The target is an HTH tetR-type domain-containing protein.

Target sequence: MSKSALKILDTAEKLFNENSFVGVGVDLIRDESGCSKTTMYTYYKNKNQLVKSVLVARDERFKQSLLGYVGDATGLEAINKILDWHTNWFRQDFFKGCLFVRAVAESNQDDQDIISISKAHKQWIKVLIAENCNIPNGEALSELIYTVIEGLISRFLVDGFDETLAINMKNSINQLFNIHQH

Starting minibinder sequence: DDDDDDNVTYPVDDDDDDGPAFLLFKEVNGYSVYEIDLNDDDDNAKELKSFKTKKAAVKFVKELKAYSKQ

All structures and effects described here were predicted by computation, and none was measured in the laboratory.

The first design made the swap T9Q in the binder's first strand, and the predicted effect was strongly negative. Thr9 had rested against target Thr38 and hydrogen-bonded to both Thr38 and Thr42. With glutamine, the binder could not be placed reliably, perhaps because the longer side chain overshoots these close partners.

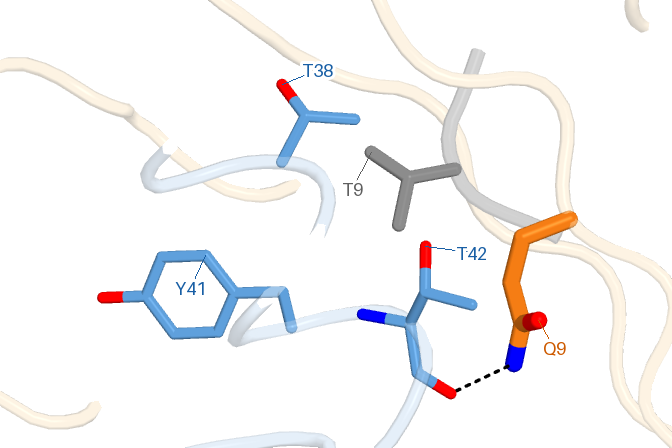
T9Q is shown with the old side chain in gray, the new one in orange, and target Thr38, Tyr41 and Thr42 in blue. Dashes in these pictures mark polar contacts in a single prediction; the discussion ignores those that don't recur across predictions.

F25Q, in the second strand, had a negative predicted effect. Phe25 had lain against target Tyr44 and Lys45, and the variant gave no dependable binding arrangement. A polar amide is probably a poor substitute for a ring against tyrosine and the hydrocarbon stem of lysine.

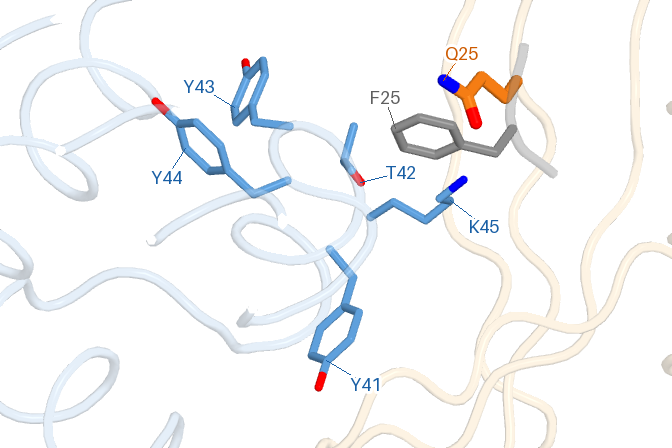
F25Q is shown beside the target stretch from Tyr41 to Lys45.

For P11L, in the first strand, the prediction was strongly negative. Pro11 had only grazed target Thr38, yet the modelled complex became uncertain without it. So slight a contact does not explain the loss; proline's rigid backbone may have helped shape the strand.

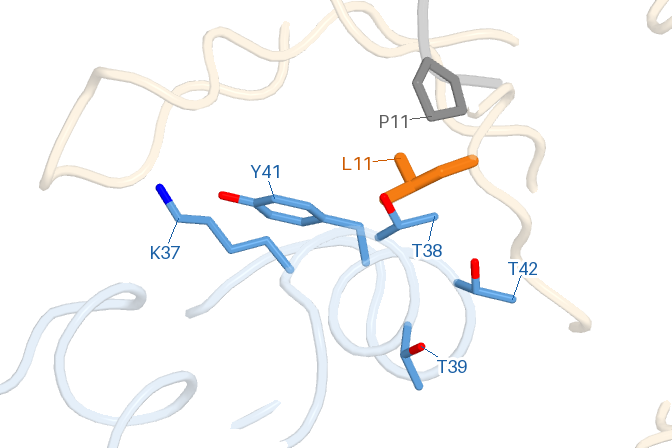
P11L is laid onto the baseline pose near target Lys37, Thr38 and Thr42.

The loop swap D42E was essentially neutral in the prediction. Asp42 had formed a salt bridge with target Lys47, whereas glutamate merely brushed target Tyr41. That bridge therefore seemed dispensable, though the swap was not kept.

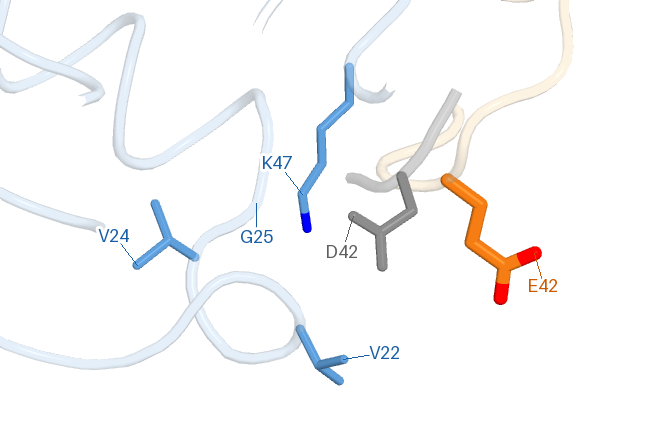
D42E is shown with target Val22, Val24, Gly25 and Lys47.

P11I/D17S paired a strand swap with a loop swap, to a strongly negative predicted effect. Asp17 had touched target Ser36 and Lys37 and hydrogen-bonded to the backbone of Lys37 and Thr38. The variant had no trustworthy placement. Neither swap can be singled out, although replacing Pro11 had already proved costly once.

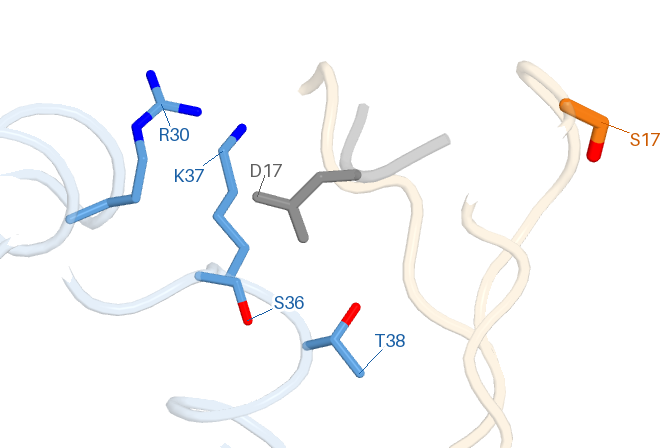
D17S is laid onto the baseline pose near target Arg30, Ser36, Lys37 and Thr38.

S50T, in the fourth strand, had a strongly positive predicted effect, and this design replaced the starting sequence as the baseline. Neither serine nor threonine made lasting contact with the target. Elsewhere, binder Asp16 settled against target Ser36 and gained backbone-to-backbone hydrogen bonds with Lys37 and Thr38, while binder Asp17 and Asp18 each lost a contact with Lys37. Threonine's branched side chain suits strands, so it may have acted indirectly through the fold.

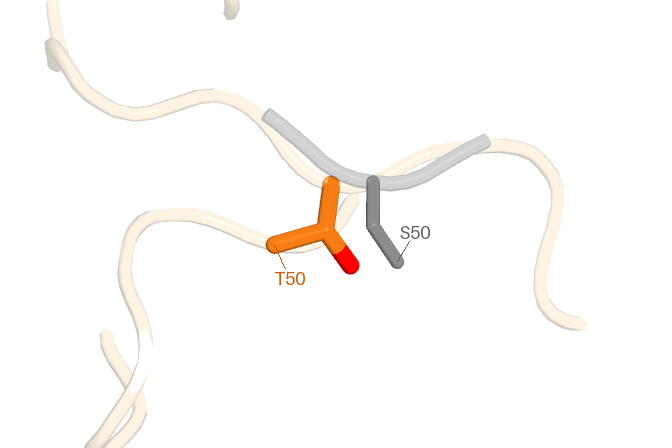
S50T is shown with no target residue near enough to draw.

Next came D41N/K65I, in a loop and the second helix respectively, and the predicted effect was negative. Asn41 preserved the contacts of Asp41 with target Gly25, Val26 and Asp27 while removing a negative charge beside Asp27. Position 65 had no stable target contact before or after. Despite gains elsewhere, binder Pro11 lost touch with target Thr38, and Asp16 with target Ser36 and Lys37, which may have outweighed the relief from repulsion.

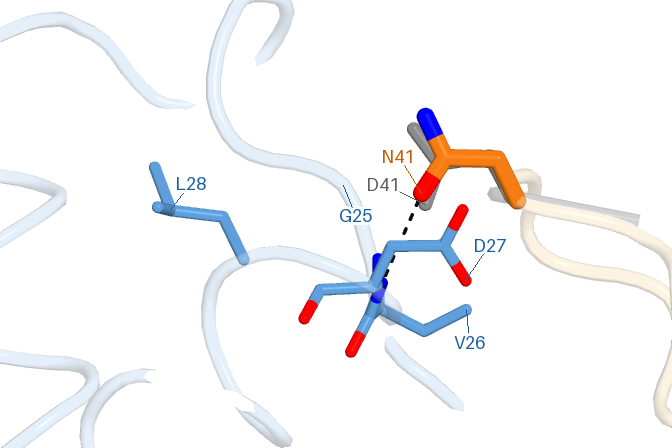
D41N is shown with target Gly25, Val26, Asp27 and Leu28.

With D41N alone, the predicted effect was strongly negative. The local contacts again survived, but binder Asp16 lost its hold on target Ser36 through Thr38. Binder Asp18 gained a salt bridge to target Arg30 but also approached the like-charged Asp27. The comparison suggests that K65I had softened the previous loss, though not by any direct contact.

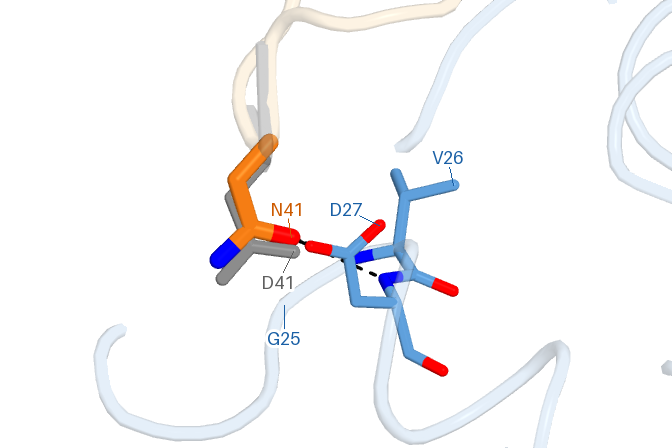
D41N is shown with target Gly25, Val26 and Asp27.

Two loop swaps, D43G/A45P, gave a positive predicted effect and joined S50T in the baseline. Asp43 had contacted target Asn46, Lys47 and Asn48; glycine instead bonded backbone to backbone with Lys47. Pro45 nestled against target Tyr41 and Asn46, where alanine had made no lasting contact. Binder Leu23 also reached Tyr41, although Asp16 lost its contacts with target Ser36 through Thr38. Glycine may let the loop turn closely while proline supplies a nonpolar surface, but this design could not separate their contributions.

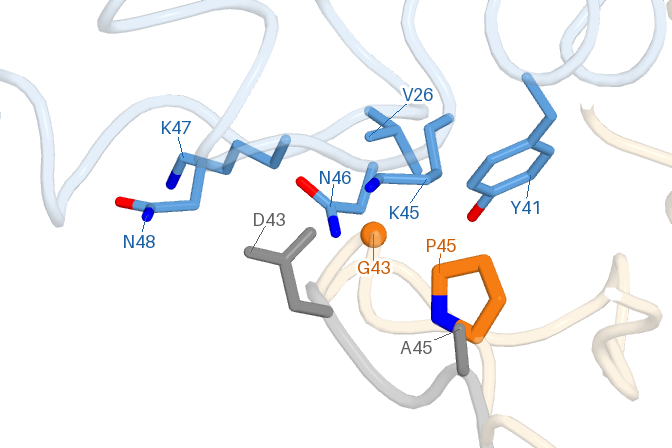
D43G/A45P is shown with target residues including Tyr41, Asn46, Lys47 and Asn48.

The prediction for L23W, in the second strand, was strongly negative. Leucine had spanned target Tyr41 and Lys45, whereas tryptophan lay against Thr38 and Tyr41. Binder Thr9 also lost hydrogen bonds to target Thr38 and Thr42, suggesting that the bulky ring disturbed the neighboring polar patch.

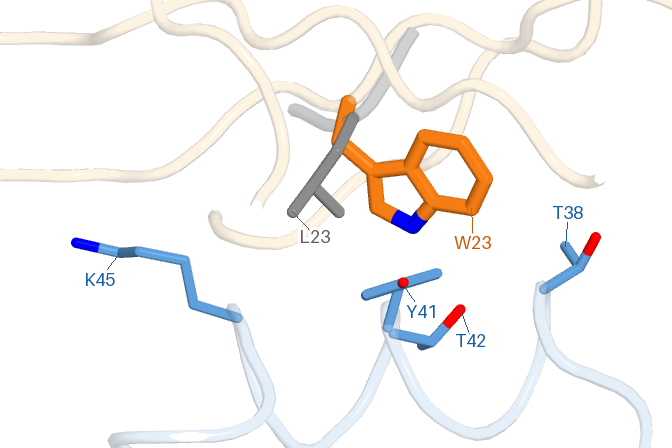
L23W is shown with target Thr38, Tyr41, Thr42 and Lys45.

D41Y put an aromatic ring in the loop, with a negative predicted effect. Tyrosine gave up aspartate's hydrogen bonds to target Val26 and Asp27 and touched Val26, Met40, Tyr41, Tyr44, Asn46 and Lys47, forming new hydrogen bonds there. Meanwhile, binder Thr9, Leu23 and Tyr34 each lost a contact. Accommodating the ring apparently cost more than it returned.

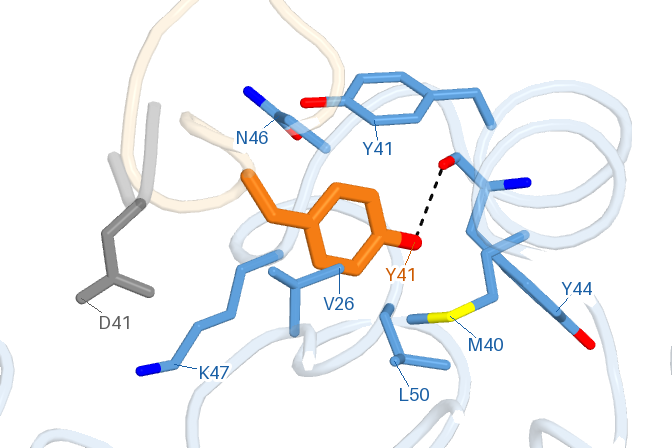
D41Y is shown with the old binder laid onto the new pose, near target Val26, Met40, Tyr41, Tyr44 and Lys47.

Y34F, in the third strand, left the prediction about unchanged and was not carried forward. Both rings leaned on target Lys45, so the hydroxyl seemed to add little in this baseline. Binder Thr9 lost its backbone hydrogen bond to target Thr42 without evident cost.

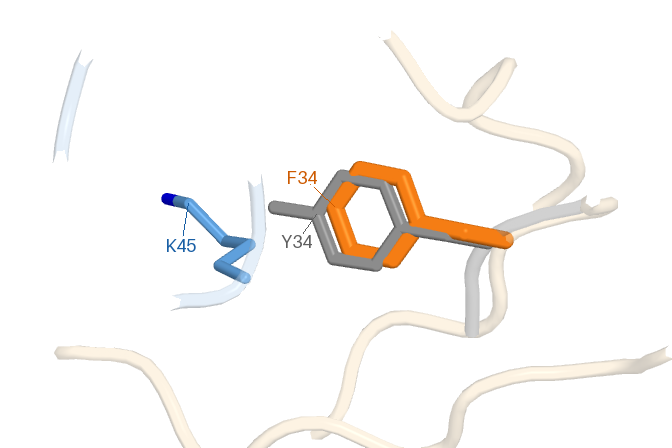
Y34F is shown beside target Lys45.

The loop swap G43L came out negative in the prediction. Leucine kept glycine's backbone bond to target Lys47 and added packing against Val26, Tyr41, Asn46 and Lys47, while contacts around target Lys37 were reshuffled. These contacts do not readily explain the decline; the loop may favor a shape that glycine adopts more easily.

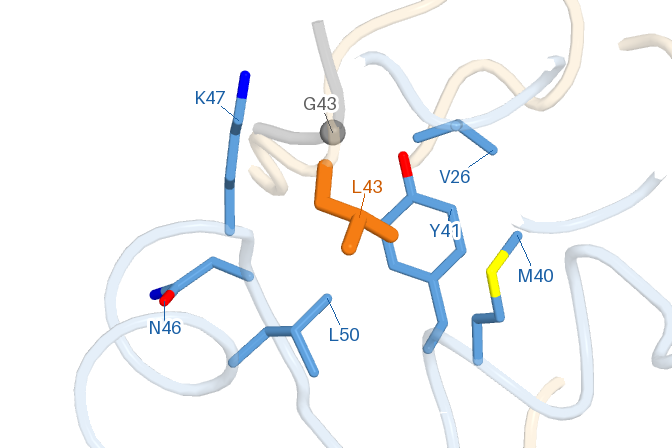
G43L is shown with target residues including Val26, Tyr41, Asn46 and Lys47.

D41N was then tried on the baseline carrying Gly43 and Pro45. Its predicted effect was positive, and it was kept. As before, asparagine retained the contacts with target Gly25, Val26 and Asp27 without the charge repulsion. This time, however, binder Asp16 regained its contact with target Ser36 and its backbone bonds to Lys37 and Thr38. Charge relief alone cannot explain opposite outcomes from one swap, so the benefit seems to have depended on the remodelled loop.

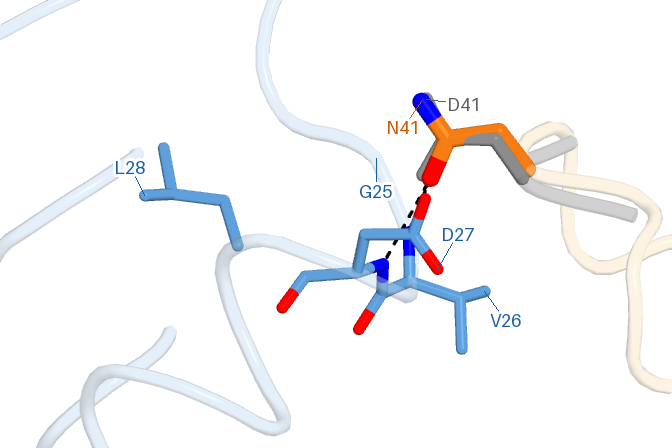
D41N is shown beside target Gly25, Val26, Asp27 and Leu28.

L23A shortened a second-strand side chain, and the predicted effect was strongly negative. Alanine scarcely reached target Tyr41 and lost leucine's contact with Lys45. Binder Phe25 picked up target Tyr41 and Tyr44, but Asp16 lost its backbone bonds. Together with L23W, this suggests a site that needs a side chain of intermediate size.

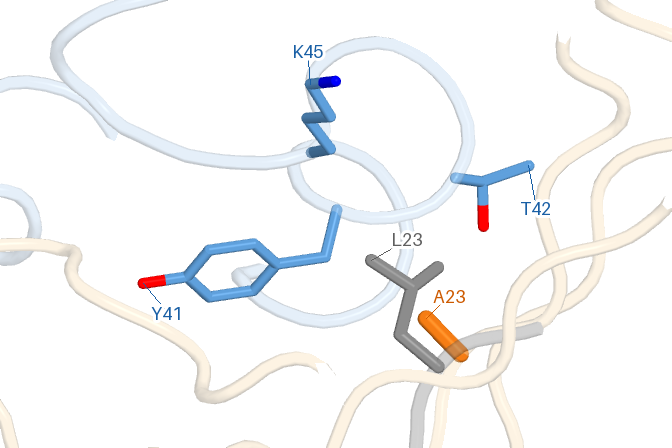
L23A is shown with target Tyr41, Thr42 and Lys45.

On the same strand, F25R produced a strongly negative predicted effect. Phenylalanine had rested on target Lys45; arginine only skimmed Tyr41, and the binder sat differently on the target. Repulsion from Lys45 may have contributed, but the earlier glutamine result points to the loss of the nonpolar ring as a shared cause.

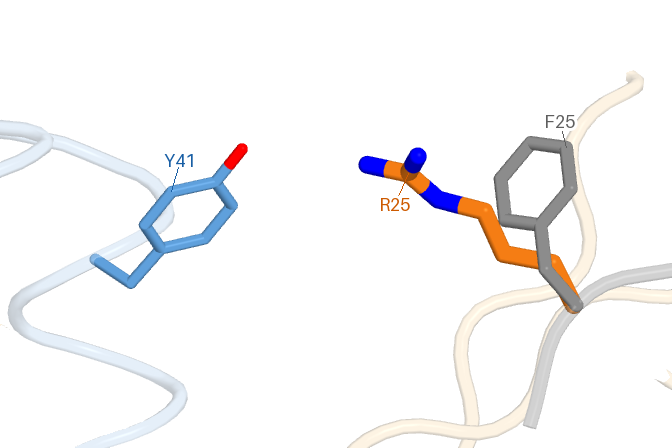
F25R is shown near target Tyr41, with the old binder laid onto the new pose.

G43D restored the original loop residue, and the prediction was strongly negative. Aspartate lost glycine's backbone bond to target Lys47 and made only glancing contact with Tyr41. Binder Asp16 also let go of target Ser36 through Thr38. With Pro45 present, both leucine and aspartate had fared worse than glycine, consistent with a need for backbone freedom here.

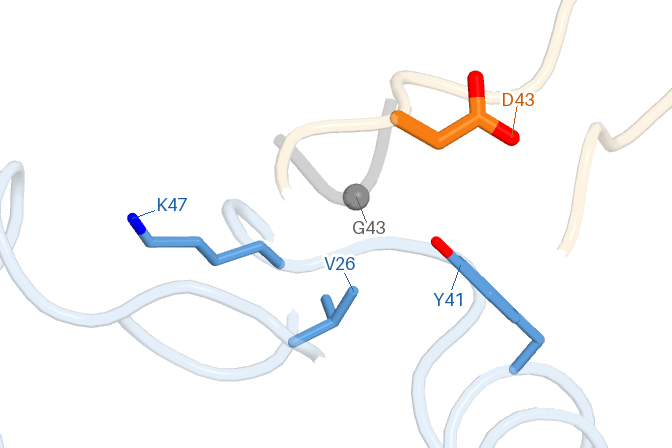
G43D is shown with target Val26, Tyr41 and Lys47.

The best design overall was D41N/D43G/A45P/S50T. Its predicted effect relative to the start was strongly positive, and its interface was modelled with confidence.

Final sequence: DDDDDDNVTYPVDDDDDDGPAFLLFKEVNGYSVYEIDLNDNDGNPKELKTFKTKKAAVKFVKELKAYSKQ

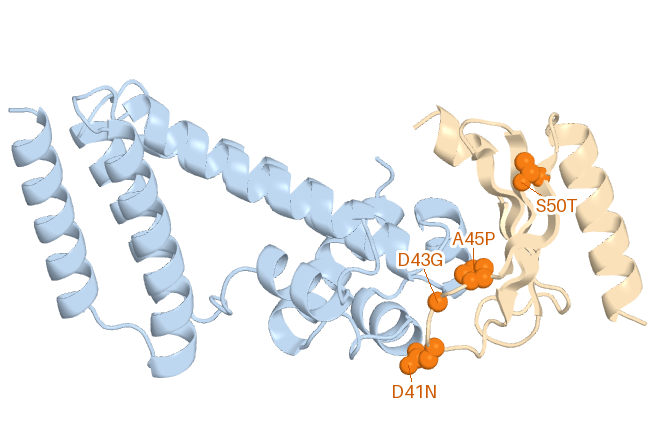
The final complex is shown with the target in pale blue, the binder in pale orange, and the side chains changed by D41N/D43G/A45P/S50T as orange spheres.

The predictions favor a binder that covers target Tyr41 and Lys45 with well-fitted nonpolar side chains: medium-sized Leu23, aromatic rings at 25 and 34, and Pro45. Binder Ile36 and Leu38 also lay against Tyr41, and Glu27 formed a salt bridge with Lys45, though these were never varied. Along target Ser36 to Thr42, the favored arrangement has small, polar Thr9, proline at 11, and hydrogen bonds from the Asp16 and Asp17 loop. Near target Asp27 and Lys47, it has glycine at 43 and neutral Asn41, the latter helpful only once Gly43 and Pro45 were present. Away from the interface, threonine is preferred to serine at 50.

The predictions argue against glutamine at binder position 9, replacing Pro11, a much larger or smaller residue at 23, a polar or positive one at 25, tyrosine at 41, and a side chain at 43. Extra contacts at a single position did not ensure a better design, so each swap is best judged by the whole modelled interface and in the sequence that will carry it.